Binder mutations against a DUF835 domain-containing protein

The target is a DUF835 domain-containing protein from Archaea.

Target sequence: MKLTQGKFYLFEERVPLRTHQVLRKELDKGRKTLYISKNPPRLLRTQLDFDETRLSTMWLSARPSPECIPPMNLNIFEKNIMDFLEENHDGIVVLNGLDVLEMWNGFRPVLDVLARTQERVNSNGSNLLISLDPHNHYPEKLVKLEDISDEVISSYA

Starting minibinder sequence: DEIILTKQDGKNASKVIVHSAKEIQRLVKEWEKSGGDEVIKEHILLEIEDLAGQIKAFKNWLEKN

Nothing here was tested in an assay: every structure and every effect on binding is a model's prediction.

Candidate 1. Would G53H hurt the starting binder's grip on the target? Result: No, it is predicted to improve it. Glycine in the binder's second helix only grazes target A62, whereas histidine rests against the target's A62, R63 and P64. Its ring probably covers loop surface that glycine leaves bare. G53H is kept, making this the current lead.

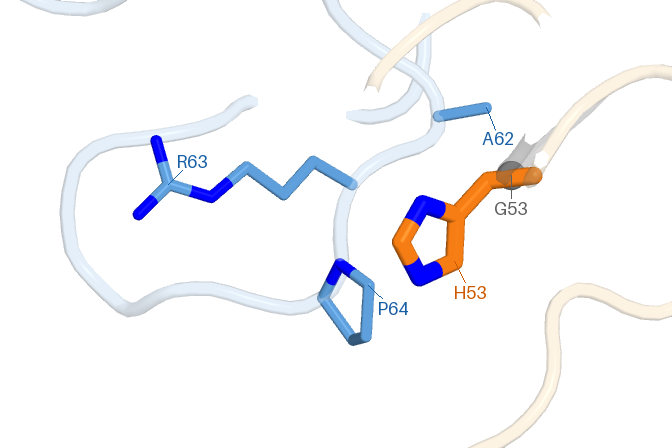
G53H beside target A62, R63 and P64, with the old side chain gray, the new one orange and target residues blue. The close-ups each come from a single predicted structure, whose polar contacts are dashed; the description keeps to bonds found in a majority of the models.

Candidate 2. Is Q54Y an upgrade on the current lead? Result: No, it is a large predicted downgrade. Glutamine in the second helix lies against target W104, and tyrosine also reaches A62 and M72. Binder V39 gains contact with target L43, but binder I3, D50 and H53 lose touch with target P70, W59 and R63, respectively. The bulky ring may unsettle its neighbors, and it is not kept.

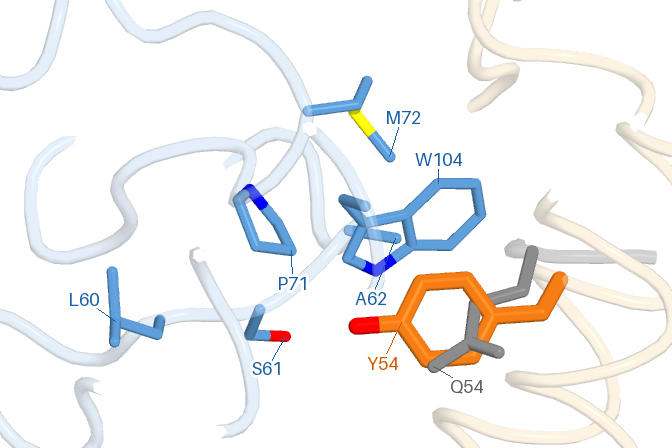
Q54Y with target residues including A62, M72 and W104.

Candidate 3. Claim: the H19F variant binds better than the current lead. Agree or disagree? Result: Disagree; it is predicted to be about equal. Either ring, projecting from the first helix, sits against target M103, which suggests that histidine's polar atoms matter little here. H19 stays.

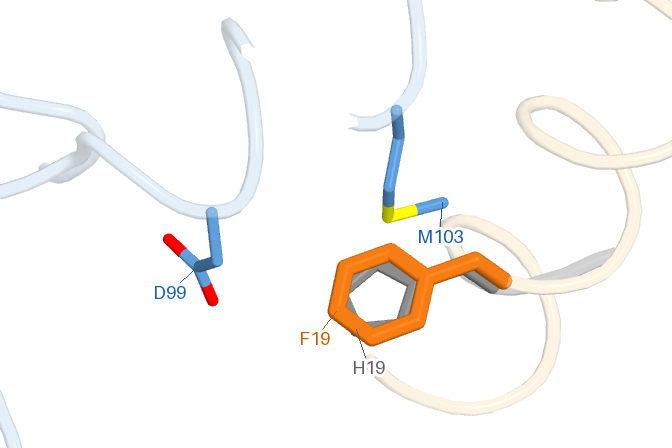
H19F near target D99 and M103.

Candidate 4. Would L5R with E49R hurt the binder's grip? Result: Yes, predicted binding is far weaker, and the model cannot place the binder with confidence. In the current lead, L5 in the binder's opening loop nestles against target M72 and W104, while E49 in the second helix forms a salt bridge with target R63. Putting a charge on that hydrophobic patch and reversing the charge facing R63 could each be costly. Both mutations are dropped.

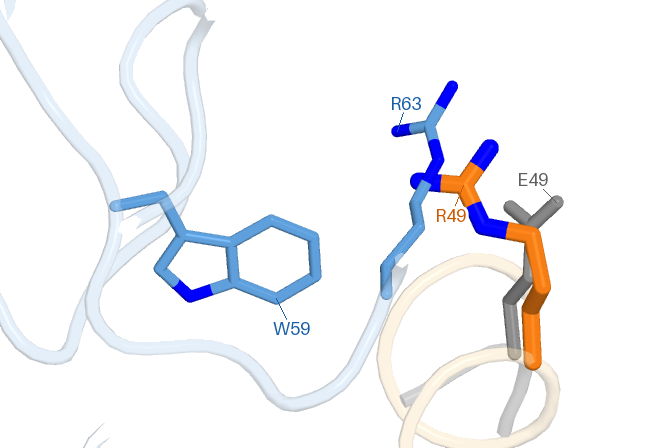
E49R near target W59 and R63, with the variant laid onto the earlier design's pose.

Candidate 5. Is D9E with E49F an upgrade? Result: No, the model predicts a large downgrade. Position 9, in the first helix, touches target M72 with either acid. F49 still lies against target R63 but cannot form the salt bridge, and binder I3 slips off target P70. The lost charge pair is a plausible cause, though neither mutation is tried alone. Neither is kept.

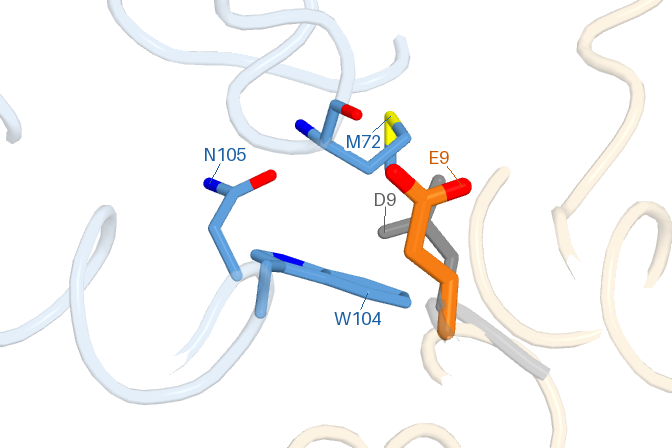
D9E near target M72, W104 and N105.

Candidate 6. Claim: the Q54N variant is a better binder than the current lead. Agree or disagree? Result: Disagree; it is expected to bind worse. Asparagine retains both the amide and the contact with target W104. Its shorter reach may position that amide less well, although the contacts show no clear cause. Q54 stays.

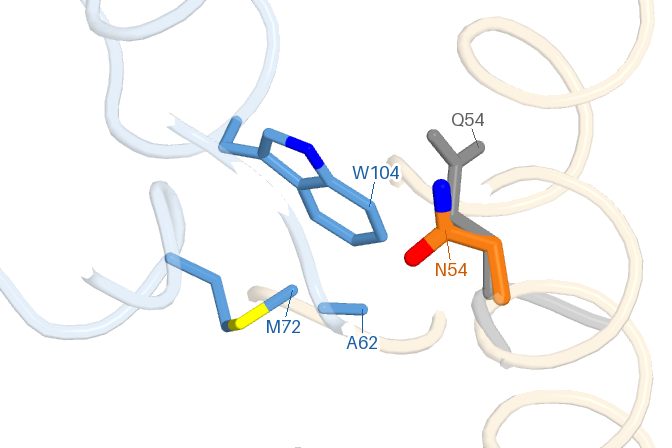
Q54N near target A62, M72 and W104.

Candidate 7. Would E42P loosen the binder's hold? Result: Yes, it is predicted to weaken binding. Glutamate in the second helix lies along target R42 and forms a salt bridge with it, while proline hardly reaches it. The missing charge, strain on the helix, or both may be responsible. E42 stays.

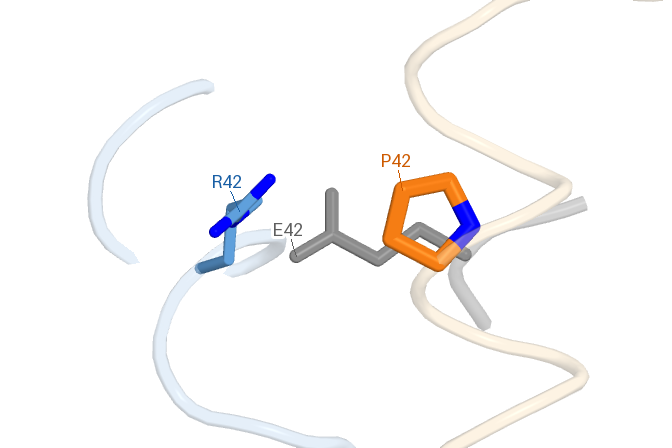
E42P beside target R42.

Candidate 8. Is Q54L an upgrade? Result: No, it is a steep computed downgrade. Leucine still meets target W104, but the interface shifts around it. Binder D1 and K15 pick up target P64 and M103, respectively, and binder L46 gains a backbone hydrogen bond to target R63. Meanwhile, binder I3, L5 and D50 lose their packing against target P70, M72 and S61. A hydrophobic side chain is apparently no substitute for glutamine here, and the current lead stands.

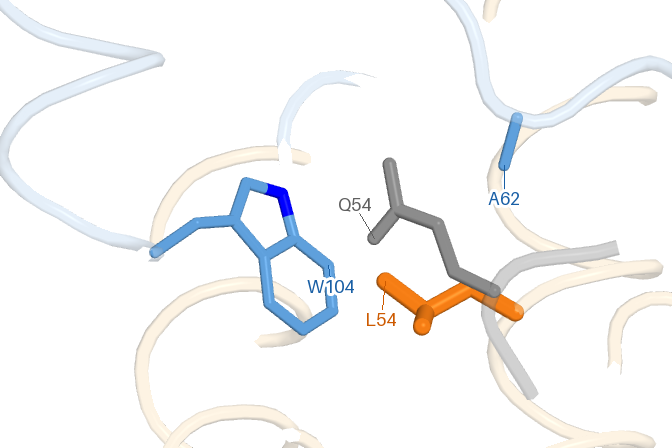
Q54L near target A62 and W104.

Candidate 9. Claim: the L46H variant outperforms the current lead. Agree or disagree? Result: Disagree; modelled binding is worse. Both side chains extend from the second helix to target P40 and W59, so the contacts alone do not explain the drop. These largely nonpolar partners probably suit leucine better than a polar ring. L46 stays.

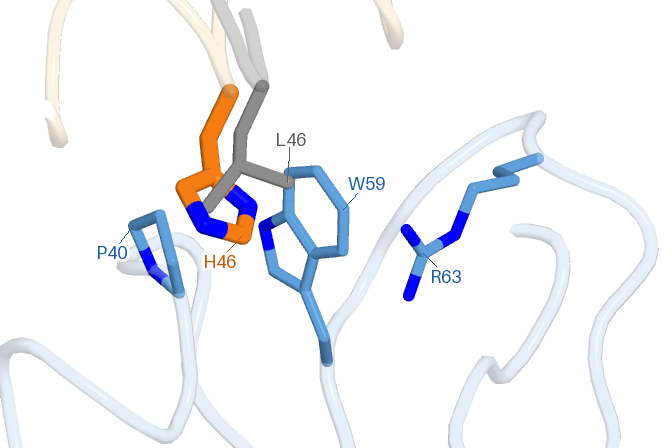
L46H among target P40, W59 and R63.

Candidate 10. Would I3F hurt the binder's grip? Result: Yes, the prediction is weaker binding. Isoleucine in the opening loop fits against target A62, P70 and M72. Phenylalanine keeps A62 and P70 but trades M72 for P64, suggesting that a flat ring suits this spot less well than a compact, branched side chain. I3 stays.

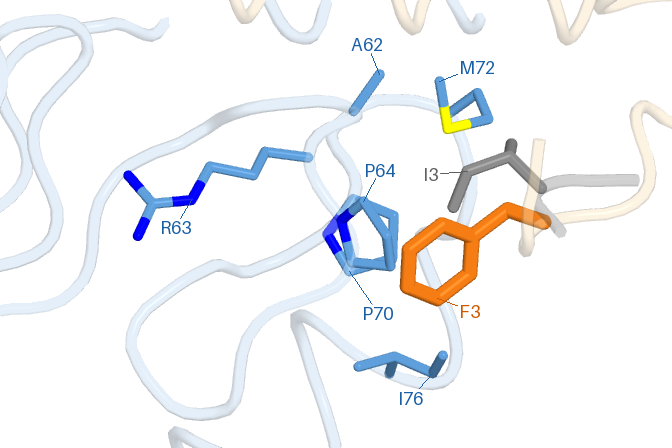
I3F with target residues including A62, P64, P70 and M72.

Candidate 11. Is E42N with H43F an upgrade? Result: No, it is a large predicted downgrade, with no reliable binding arrangement. In the current lead, these second-helix neighbors supply the salt bridge to target R42 and the packing against target P40 and L43. Asparagine removes the charge, and phenylalanine is larger and less polar than histidine. Their effects cannot be separated, and both are discarded.

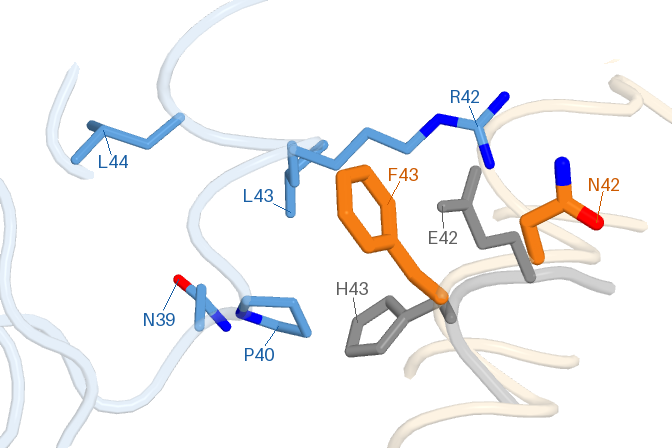
H43F and E42N with target residues including P40, R42 and L43.

Candidate 12. Claim: the variant with Q8S and D50E binds better than the current lead. Agree or disagree? Result: Disagree; it is predicted to bind far worse. Q8 in the first helix only brushes target W104 and N105, and serine makes no lasting contact. In the second helix, E50 keeps aspartate's hydrogen bonds to target S61 and the A62 backbone, but its packing moves from W59 to A62. Binder L46 also loses target W59, and binder H53 loses target P64. The longer acid may nudge the helix out of place, though Q8S could contribute. Neither is kept.

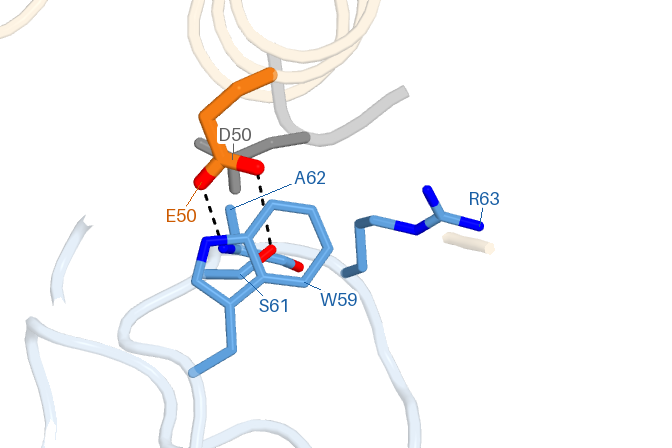
D50E among target W59, S61, A62 and R63.

Candidate 13. Would D50I with H53W weaken the binder's grip? Result: Yes, by a wide margin in the prediction. I50 touches target W59 but cannot make aspartate's hydrogen bonds to S61 and A62. W53 keeps target A62 while leaving R63 and P64 for M72 and W104, and binder D9 gains contact with W104. The new packing apparently fails to repay what is lost, though the blame cannot be pinned on either mutation. Both are dropped.

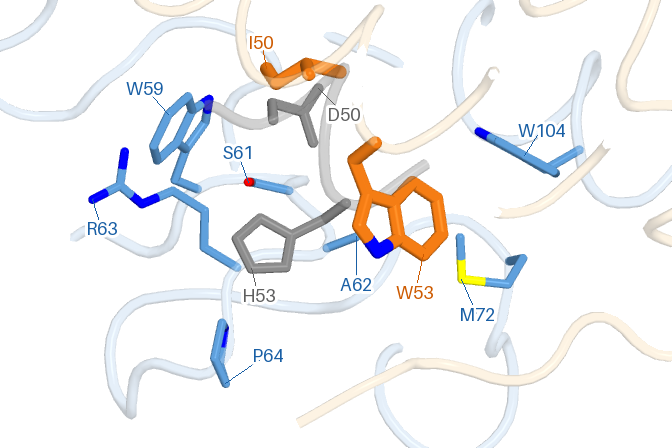
H53W and D50I with target residues including S61, A62, R63, M72 and W104.

Candidate 14. Is V39L an upgrade? Result: No, more of a sidegrade in the model. Valine in the second helix just skims target L43, while leucine settles against L43 and T46. The added contact brings no clear benefit, perhaps because it is peripheral. V39 stays.

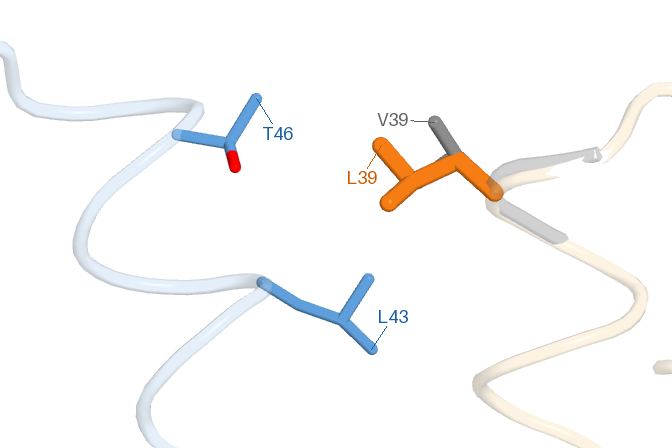
V39L beside target L43 and T46.

Candidate 15. Claim: the Q54H variant is a better binder than the current lead. Agree or disagree? Result: Disagree; predicted binding is far worse, and the binder's placement is too uncertain to give new contacts. Tyrosine, asparagine, leucine and histidine all fall short of glutamine beside target W104, with asparagine losing least. This suggests that both the amide and its reach matter. Q54 stays.

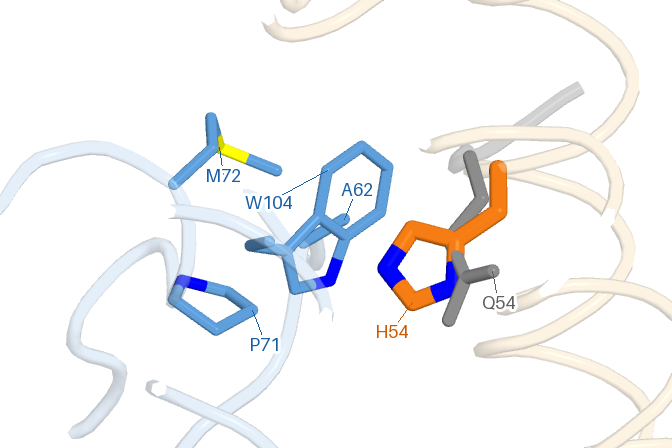
Q54H near target A62, P71, M72 and W104.

Candidate 16. Would D9N with V16P hurt the binder's grip? Result: No, it is predicted to improve it greatly. Both positions are in the first helix. D9 simply rests on target M72, whereas N9 also hydrogen-bonds to target N105 and the backbones of M72 and W104. Unlike a charged aspartate, asparagine can donate hydrogen bonds as well as accept them, which may suit this site. P16 keeps valine's contacts with target M103 and W104, binder K15 gains M103, and binder I3 loses target P70. The new hydrogen bonds are an attractive explanation, but neither mutation is tried alone. Both join G53H in the current lead.

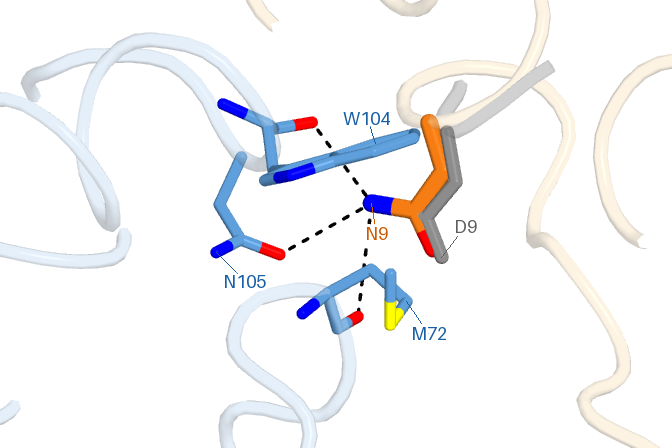
D9N among target M72, W104 and N105.

Candidate 17. Is D1F with H53Y an upgrade? Result: No, it is a predicted sidegrade. The binder's first residue scarcely meets target P64 in either form, and Y53 covers target A62, R63 and P64 as histidine does. Either ring seems able to serve at position 53. The current lead stands.

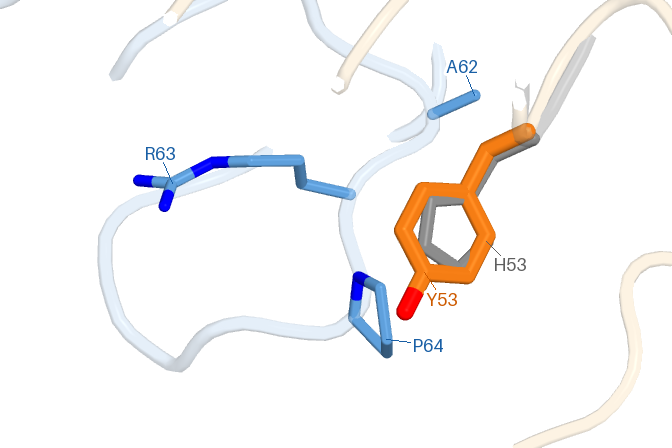
H53Y beside target A62, R63 and P64.

The best design is candidate 16, carrying D9N, V16P and G53H. It is predicted to bind far better than the starting design, and its interface is modelled with confidence.

Final sequence: DEIILTKQNGKNASKPIVHSAKEIQRLVKEWEKSGGDEVIKEHILLEIEDLAHQIKAFKNWLEKN

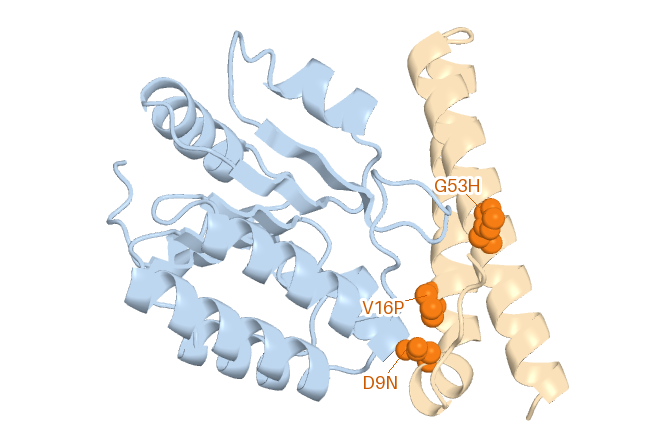
The final complex, with the target pale blue, the binder pale orange and side chains that differ from the start shown as orange spheres.

What does this target want from a binder? Around target M72, M103, W104 and N105, the predictions favor compact hydrophobic residues at binder positions 3 and 5, glutamine at 54, and the pairing of N9 with P16. Binder N12 adds hydrogen bonds to the target backbone, A13 rests on W104, and either histidine or phenylalanine serves at 19.

Along the target's W59 strand and the loop after it, they favor leucine at binder position 46, an acid at 49 facing R63, and the short, hydrogen-bonding aspartate at 50. A histidine or tyrosine ring at 53 covers target A62, R63 and P64. Binder H43 supplies packing against target P40 and L43. Glutamate is favored over proline at 42, although its salt bridge is not among the final design's contacts.

The predictions argue against replacing Q54, putting phenylalanine at 3 or placing histidine at 46. Changing L5, H43, E49 or D50 also looks risky, though that evidence comes only from paired mutations. Extra contact alone is no guarantee of better predicted binding, especially when it displaces contacts already in place.